# Reading an antibody interface on an archaeal SCP2 domain

The target is an SCP2 domain-containing protein from Candidatus Lokiarchaeota archaeon.

Target sequence: MMIDSNRISVILQSLESTDEQFKASINKIMKIGLEIANNSEDFIDEMACYDDFICHVYVKDLDFNLWIHHEHKRLSFNTNYYEEHSNDIRIVHFILKKDILKKIIHRKMSASEAYMKGFIDIEGNIADAMMIKNMLQYFFKLLARVVLN

Starting antibody Fv, with heavy chain (HC) and light chain (LC) each numbered sequentially: VH: DVQLQESGPSLVKPSQTLSLTCSVTGDSITSDDWSWIRKFPGNRLEYMGFVNSVGNAYYNPSLKSRISITRDTSKNQYYLDLNSVTTEDTATYYCANDDGDYWGQGTLVTVSA VL: DIVLTQSPATLSVTPGNSVSLSCRASQSVKIFLHWYQQKSHESPRLLIKYANIRASGIPSRFSGSGSGTDFTLSINSVETEDFGMYFCQQPTTFPLTFGGGTKLEIK

Co-folded model of the target and the binder:
Amino acid sequence: MMIDSNRISVILQSLESTDEQFKASINKIMKIGLEIANNSEDFIDEMACYDDFICHVYVKDLDFNLWIHHEHKRLSFNTNYYEEHSNDIRIVHFILKKDILKKIIHRKMSASEAYMKGFIDIEGNIADAMMIKNMLQYFFKLLARVVLN
Amino acid sequence: DVQLQESGPSLVKPSQTLSLTCSVTGDSITSDDWSWIRKFPGNRLEYMGFVNSVGNAYYNPSLKSRISITRDTSKNQYYLDLNSVTTEDTATYYCANDDGDYWGQGTLVTVSA
Amino acid sequence: DIVLTQSPATLSVTPGNSVSLSCRASQSVKIFLHWYQQKSHESPRLLIKYANIRASGIPSRFSGSGSGTDFTLSINSVETEDFGMYFCQQPTTFPLTFGGGTKLEIK
């Protein structure tokens, strides 16, 4: 293996390590990625096309929760076990295993491919899920360009 | 509101171990990465290393095996140990979160016989 | 190691005028560059993260630009509280490094 000289590479390699390192790496990737995305004009313009929503990513074999909030053209996230929600918020749950999420982050499998193969279960309005999926694909492309590579 | 405060000796003799504590309030140390930075006379800053949210540490190679960064989650503190100090280690030592939003006030440590 | 070279070492300015501070990296750091201010007897204060994103609470007269190896911190209409040291920092290529600093002083 190459000796890592880049902190981003170390974060990505930690996805392959213990479950605790995986969770910590997801937190760090999201923190960095959302900071950059929320300050990218192209991304902000894309988010203007969406109503407010909550995207819940549940990694079922780890009982790990990632809550991504879209409010007023900005994204935020947390990894709390549970969230209280207002009655009117759009929410979609994407349920998958750790290994599948790793493949998506490393771009070894697209989110669309994972869904078509039955690796992602979706709970919520399907039209909302498709729109959120497109937003997530755009976000991951941004991450791949700036943060993950 | 997150606050960091360094504590430890202000004077250390050459060849001894410099030990500092950073006390964090207002957030859990398991929610971020935590750094030690020092500023030498003459305004040169050196990034010493960090401990990540799960307790793994990463060190500047210039400090080799002399440095150790550890933490105690029950006390919400993290620590710097720098072994075999010389007068070249005289500096103001800062603790900070990874993003650099929060810094301690700094503590001057003088290494002198 | 990535060397960050800041210029000028000292910059004298009359309050109300605008200035630009330079940071040059020995190899590309992409957008991964932060700017800090440090006044006498104070801790560093984060001004700009990721080349051009103002940190929370930082006045709009501060702005950052650049990518790759050439970065600029701009201060429009310098105020008396702006005098002090300015450091750039790259937070991703290990070992993490700081620039040598620019002293901003009253003319």
């Amino acid at each position: 293996m190459m000796i890592d000289s880049n902190r981003i590479s170390v974060i990505l390699q930690s996805l392959e390590s213990t479950d605790e390192q995986f969770k910590a790496s997801i937190n760090k990737i999201m923190k960095i990625g959302l900071e950059i995305a929320n300050n990218s004009e192209d991304f902000i313009d894309e988010m203007a096309c969406y109503d407010d929503f909550i995207c819940h990513v549940y990694v079922k074999d780890l009982d790990f929760n990632l809550w991504i909030h879209h409010e007023h053209k900005r994204l935020s996230f947390n990894t709390n076990y549970y969230e209280e929600h207002s009655n009117d918020i759009r929410i979609v749950h994407f349920i998958l295993k750790k290994d599948i999420l790793k493949k998506i982050i490393h771009r070894k499998m697209s989110a669309s491919e994972a869904y078509m193969k039955g690796f992602i279960d979706i709970e919520g309005n399907i039209a909302d899920a498709m729109m959120i999926k497109n937003m997530l694909q755009y976000f991951f492309k941004l991450l791949a360009r700036v943060v993950l590579n | 509101d997150v606050q960091l405060q360094e504590s430890g000796p202000s004077l250390v003799k050459p060849s001894q171990t410099l030990s500092l504590t950073c006390s964090v309030t207002g957030d859990s140390i398991t929610s971020d990465d935590w750094s030690w930075i020092r500023k030498f006379p003459g305004n040169r800053l050196e990034y010493m290393g960090f401990v990540n949210s799960v307790g793994n540490a990463y060190y500047n190679p210039s400090l080799k095996s002399r440095i150790s960064i550890t933490r105690d989650t029950s006390k919400n503190q993290y620590y710097l140990d720098l072994n075999s100090v010389t007068t070249e280690d005289t500096a103001t030592y800062y603790c900070a979160n990874d993003d650099g939003d929060y810094w301690g006030q700094g503590t001057l440590v003088t290494v002198s016989a | 190691d990535i060397v960050l070279t800041q210029s000028p070492a000292t910059l004298s300015v009359t309050p109300g005028n605008s200035v630009s501070l330079s940071c040059r990296a020995s190899q590309s750091v992409k957008i991964f560059l932060h700017w800090y201010q440090q006044k006498s007897h104070e801790s560093p204060r984060l001004l700009i993260k990721y080349a051009n994103i103002r940190a929370s609470g930082i006045p709009s007269r501060f702005s950052g630009s650049g990518s790759g190896t050439d970065f600029t911190l701009s201060i429009n209409s310098v105020e008396t509280e702006d005098f002090g040291m300015y450091f750039c920092q790259q937070p991703t290529t290990f070992p993490l490094t700081f620039g040598g600093g620019t002293k901003l002083e009253i003319k």

Every structure here is computed, and each effect on binding reflects a prediction model's judgement of the interface rather than a measurement.

## The light chain's L3 and L2 loops

Q: What happens with LC Phe94→Thr, in CDR-L3?

A: The model rates this variant less likely to bind than the starting design. Phe94 makes a backbone-to-backbone hydrogen bond with target Ser5 and also packs against that residue. Threonine keeps the bond, which needs no particular side chain, but loses the packing. A new hydrogen bond from LC Lys30 to the backbone of target Val147 does not make up the difference. Threonine is probably too small to replace the ring, and the starting design remains the current lead.

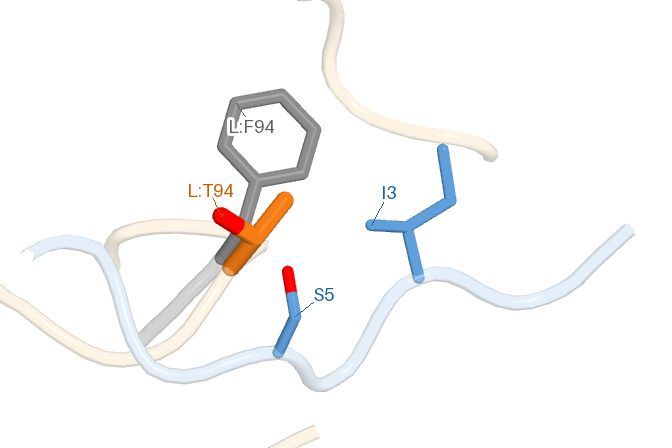
LC Phe94→Thr beside target Ile3 and Ser5, with the old side chain gray, the new one orange and target residues blue. Here and below, any dashes link polar atoms that lie close in one sampled model; the description keeps to bonds found in a majority of the models.

Q: How does LC Asn52→Trp, in CDR-L2, compare?

A: It is more likely to bind, by the model, and becomes the current lead. Asn52 has no steady contact with the target, whereas tryptophan hydrogen-bonds to the backbone of target Asn39, at the end of a helix. The indole is long and carries an NH donor, so it plausibly reaches a partner that asparagine cannot.

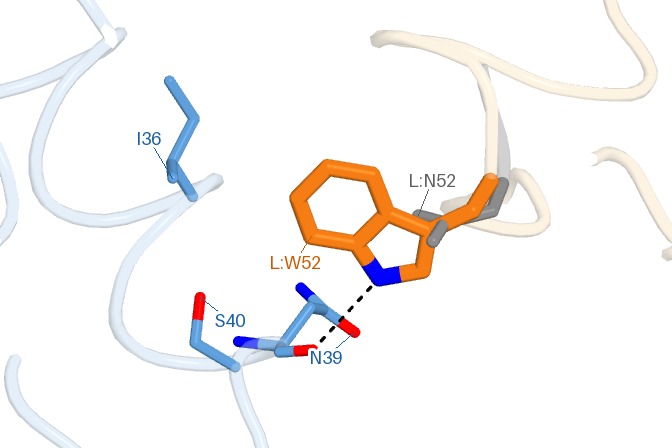
LC Asn52→Trp with target Ile36, Asn39 and Ser40.

## The heavy chain's H1 and H2 loops, and LC position 53

Q: What does HC Ser53→Ala do in CDR-H2?

A: The predicted chance of binding stays about the same. Serine only grazes target Ala24, and so does alanine. The hydroxyl seems to contribute little here, and the current lead keeps its serine.

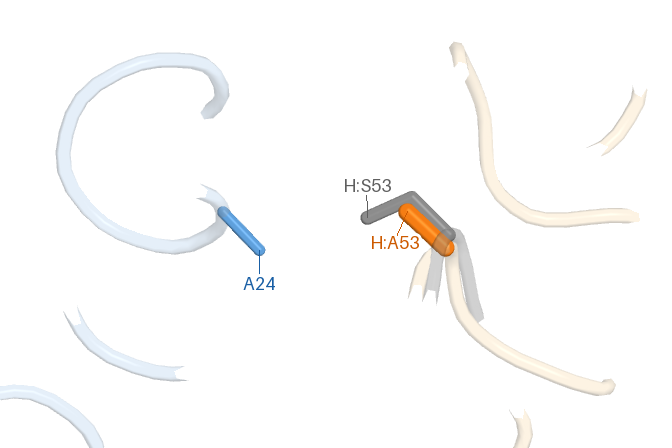
HC Ser53→Ala next to target Ala24.

Q: Suppose HC Asn56→Phe, in CDR-H2, is paired with LC Ile53→Lys, in CDR-L2. What follows?

A: The model finds this variant far less likely to bind, and it is dropped. In the current lead, HC Asn56 just brushes target Gln21, while LC Ile53 packs against target Glu35 and Asn39. Lysine near a glutamate might look attractive, but it also gives up a compact, branched packing surface. The model cannot place the mutated antibody with confidence, so there are no new contacts to read, and either mutation could be responsible.

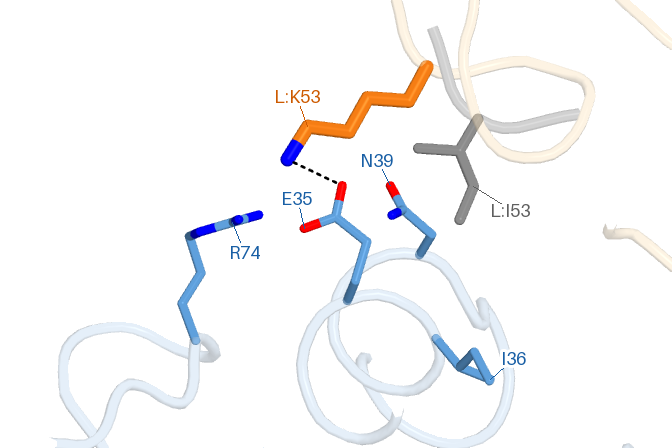
LC Ile53→Lys with target Glu35, Ile36, Asn39 and Arg74.

Q: What about HC Tyr58→Gln, also in CDR-H2?

A: By the model, binding is about as likely as before. Tyrosine packs on target Val10, and glutamine finds no steady partner. LC Phe94 also loses its packing on target Asn6 and Arg7, while the backbone of LC Pro91 gains a hydrogen bond to that arginine. The changes may offset each other, or the Val10 contact may matter little. Tyr58 stays.

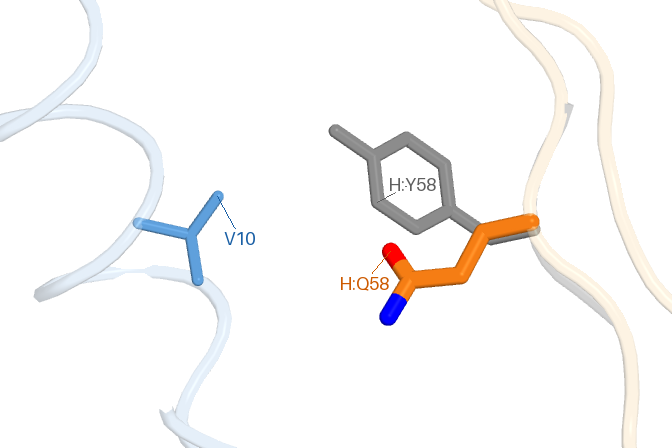
HC Tyr58→Gln beside target Val10.

Q: And HC Ser31→Ala, in CDR-H1?

A: This variant is neither clearly more nor less likely to bind in the model. Ser31 hydrogen-bonds through its backbone to target Lys31, and with alanine no steady contact remains. That bond appears dispensable, and the current lead is unchanged.

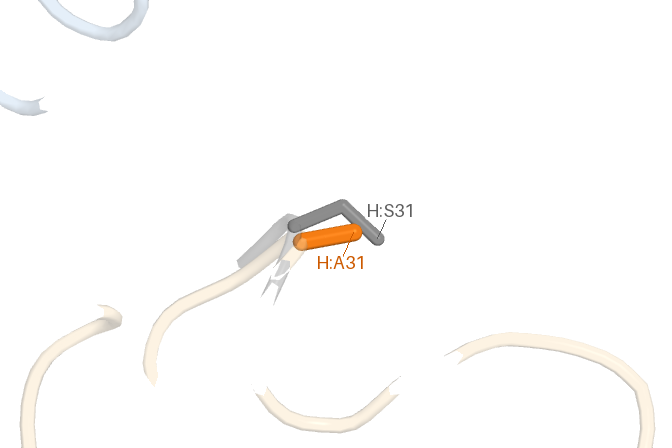
HC Ser31→Ala, with no target residue near enough to be drawn.

## CDR-L3 and the target's N-terminal stretch

Q: How does LC Phe94→Trp fare?

A: The model makes it less likely to bind, so phenylalanine stays. In the current lead, Phe94 packs on target Ser5, Asn6 and Arg7. Tryptophan preserves the backbone bond to Ser5 but none of that packing. HC Phe50 also comes away from target Arg7, and HC Tyr58 from target Val10, although the LC Pro91 backbone bonds to Arg7. Since both a smaller and a larger residue do worse, this site probably rewards a close match in shape.

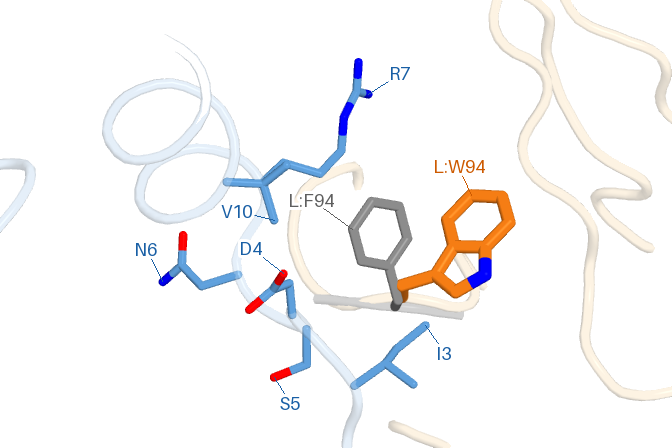
LC Phe94→Trp among target Ile3, Asp4, Ser5, Asn6, Arg7 and Val10.

Q: What comes of combining LC Ile53→Tyr with LC Phe94→Tyr?

A: Binding becomes far less likely, according to the model, and neither mutation is kept. Ile53 had rested on target Glu35 and Asn39, and Phe94 on target Ser5 through Arg7. Tyrosine adds a bulky ring at the first site and a hydroxyl at the second. Either could disturb the fit, but with no reliable predicted arrangement we cannot separate their effects.

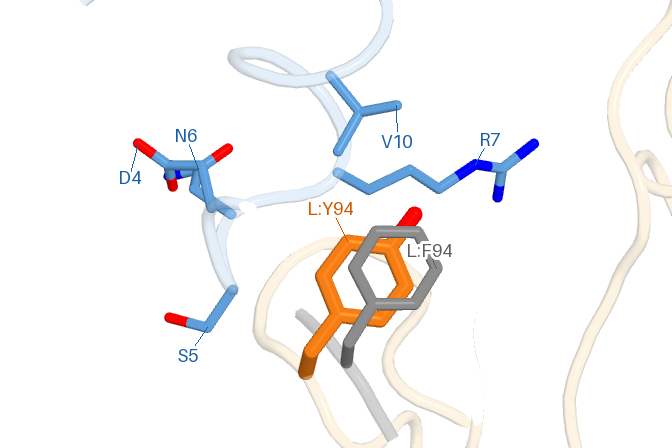
LC Phe94→Tyr with target Asp4, Ser5, Asn6, Arg7 and Val10.

## Around the target's Arg7, Lys28 and C-terminus

Q: What is the effect of HC Asp33→Glu, in CDR-H1?

A: The modelled likelihood of binding hardly moves. Aspartate forms salt bridges with target Arg7 and Lys28. The longer glutamate keeps only the link to Arg7, and the LC Pro91 backbone picks up a hydrogen bond to the same arginine. Retaining the negative charge may be enough, especially as HC Asp98 also serves this basic patch. The current lead keeps Asp33.

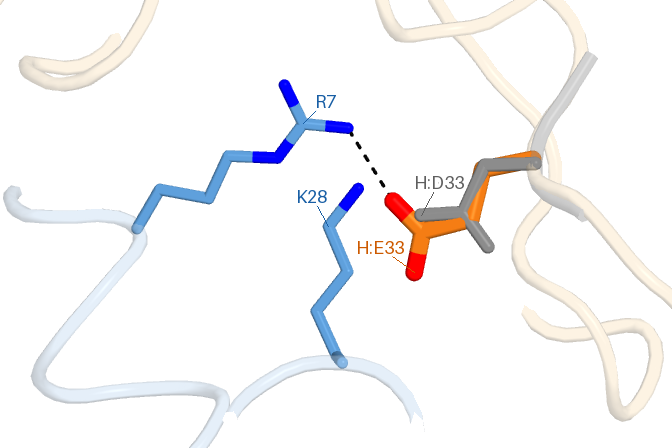
HC Asp33→Glu facing target Arg7 and Lys28.

Q: What if LC Lys30→Ile, in CDR-L1, comes with LC Thr93→Ser, in CDR-L3?

A: Together they leave the antibody less likely to bind, by the model, and are set aside. Isoleucine packs on target Asn149 as lysine did, and serine, like threonine, only skims target Ser5 and Asn6. Elsewhere, LC Phe94 loses its packing on Asn6 and the LC Pro91 backbone bonds to target Arg7. Those shifts also appear with HC Tyr58→Gln at no clear cost, so the contacts do not explain this decline.

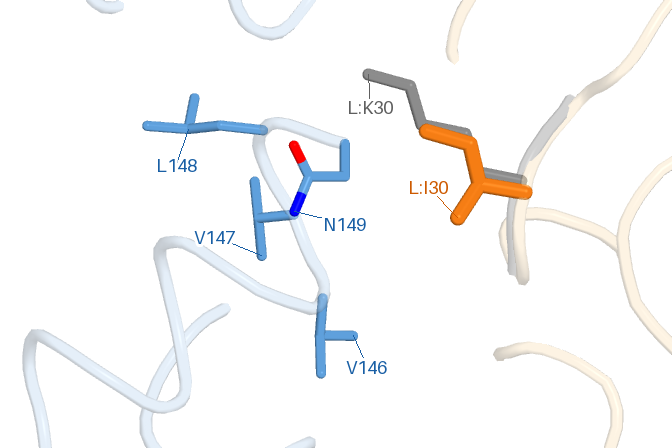
LC Lys30→Ile beside target Val146, Val147, Leu148 and Asn149.

Q: Where does HC Ser53→Arg together with LC Phe94→Trp take us?

A: To a variant the model considers far less likely to bind, so the current lead stands. Arginine packs on target Ala24, which serine only grazed, but brings a positive charge close to target Lys28. HC Asp33 loses its salt bridges to Arg7 and Lys28. Trp94 keeps the backbone bond and packing at target Ser5, but not the packing on Asn6 and Arg7.

Other contacts appear without rescuing the variant: HC Asp99 pairs with target Lys28, LC Ile53 packs on target Ile36, and LC Leu96 on target Arg7. Trp94 alone costs less than this pair does, which suggests that arginine adds harm, plausibly through charge repulsion. That would also fit the tolerance for neutral alanine at HC position 53.

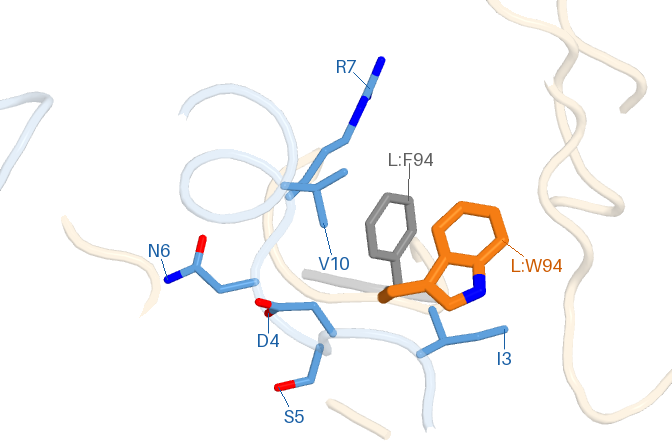
LC Phe94→Trp in this paired variant, with target Ile3, Asp4, Ser5, Asn6, Arg7 and Val10.

Q: How does the interface respond to LC Phe32→Leu, in CDR-L1?

A: The predicted likelihood of binding falls sharply, and Phe32 is retained. Its ring packs on target Ile8 and Val147, spanning residues from opposite ends of the sequence. Leucine reaches only Val147, and LC Phe94 loses its packing on target Asn6. LC Lys30 gains contacts with target Val146 and the Leu148 backbone, and LC Tyr50 with target Ile32, but these do not compensate. Hydrophobicity alone seems insufficient without the ring's breadth.

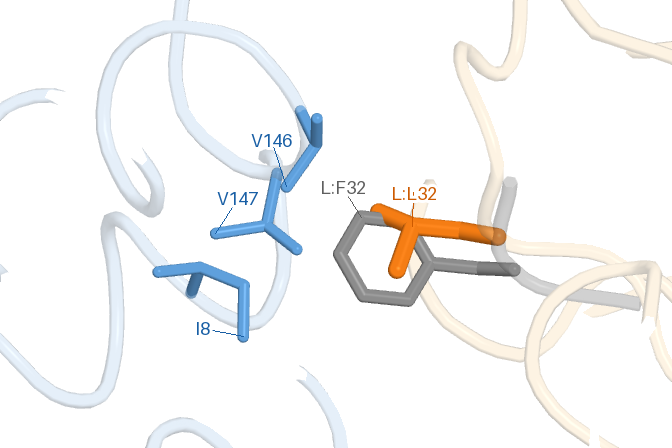
LC Phe32→Leu with target Ile8, Val146 and Val147.

## Along the light chain's contact surface

Q: What do LC Thr92→Ser and LC Thr93→Asp do together in CDR-L3?

A: They make binding more likely in the model's estimate, and this variant becomes the current lead. Ser92 preserves threonine's backbone-to-backbone bond with target Arg7. Where Thr93 only skimmed target Ser5 and Asn6, Asp93 packs against them and hydrogen-bonds to them. A carboxylate is a good acceptor for such a polar loop.

The surroundings adjust too. HC Tyr58 moves from target Val10 to Met2, LC Phe94 trades packing on target Ser5 and Asn6 for Met2, and LC Tyr50 packs on target Ile32. Asp93 has the more visible new role, but neither mutation is tested alone, so the credit belongs to the pair.

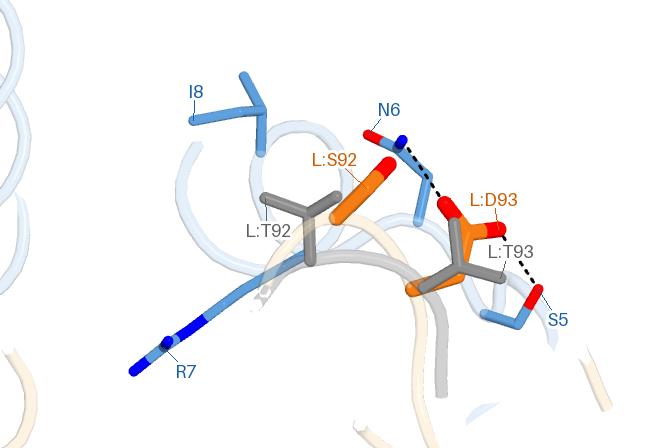
LC Thr92→Ser and LC Thr93→Asp along target Ser5, Asn6, Arg7 and Ile8.

Q: What happens when LC Lys30→Thr joins LC Ile53→Tyr?

A: This variant is far less likely to bind than the current lead, by the model, and is not carried forward. Lys30 had packed on target Leu148 and Asn149, and Ile53 on target Glu35 and Asn39. The model offers no trustworthy placement after the mutations. Every variant that replaces LC Ile53 ends this way, which casts suspicion on that position, though each also carries another mutation.

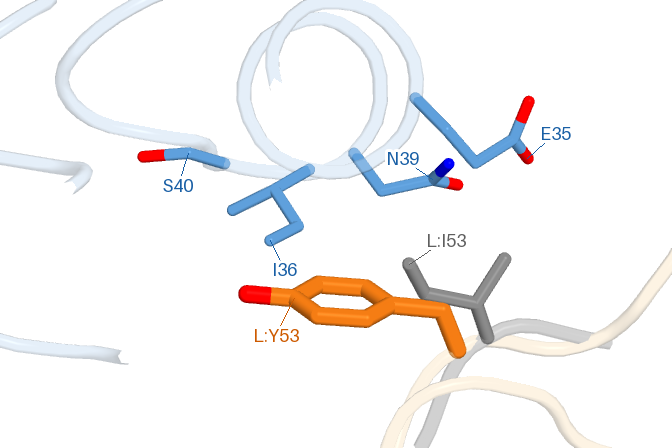
LC Ile53→Tyr with target Glu35, Ile36, Asn39 and Ser40.

## The whole interface

The best design overall carries LC Asn52→Trp, LC Thr92→Ser and LC Thr93→Asp. The model predicts its interface confidently and rates it far more likely to bind than the starting design.

Final sequences: VH: DVQLQESGPSLVKPSQTLSLTCSVTGDSITSDDWSWIRKFPGNRLEYMGFVNSVGNAYYNPSLKSRISITRDTSKNQYYLDLNSVTTEDTATYYCANDDGDYWGQGTLVTVSA VL: DIVLTQSPATLSVTPGNSVSLSCRASQSVKIFLHWYQQKSHESPRLLIKYAWIRASGIPSRFSGSGSGTDFTLSINSVETEDFGMYFCQQPSDFPLTFGGGTKLEIK

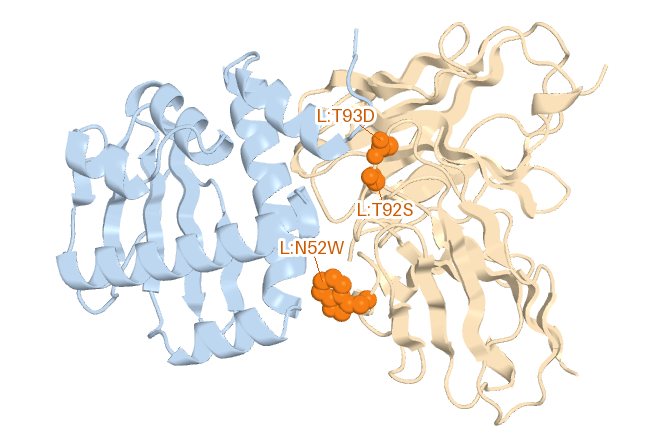
The final complex, with the target pale blue, the antibody pale orange and side chains that differ from the start as orange spheres.

What does this target want from a binder? The predictions favor acidic residues opposite its basic patch: HC Asp33 and Asp98 against target Arg7 and Lys28, and HC Asp32 against target Lys31. Glutamate is tolerated at HC 33, while nearby HC 53 seems best kept small and uncharged.

On the light chain, they favor phenylalanine at 32, spanning target Ile8 and Val147, and at 94, against target Met2, Arg7 and Val10. LC Ser92 and Asp93 together suit the polar stretch from target Ser5 to Arg7. Along the target helix from Ile32 to Asn39, LC Ile31, Tyr50 and Ile53 supply packing, LC Lys49 pairs with Glu35, and LC Trp52 reaches the Asn39 backbone.

HC 31 and 58 appear forgiving. The predictions argue against shrinking LC Phe32, resizing LC Phe94, or placing positive charge beside target Lys28. They also favor leaving LC Lys30 and Ile53 alone, though that evidence comes only from paired mutations.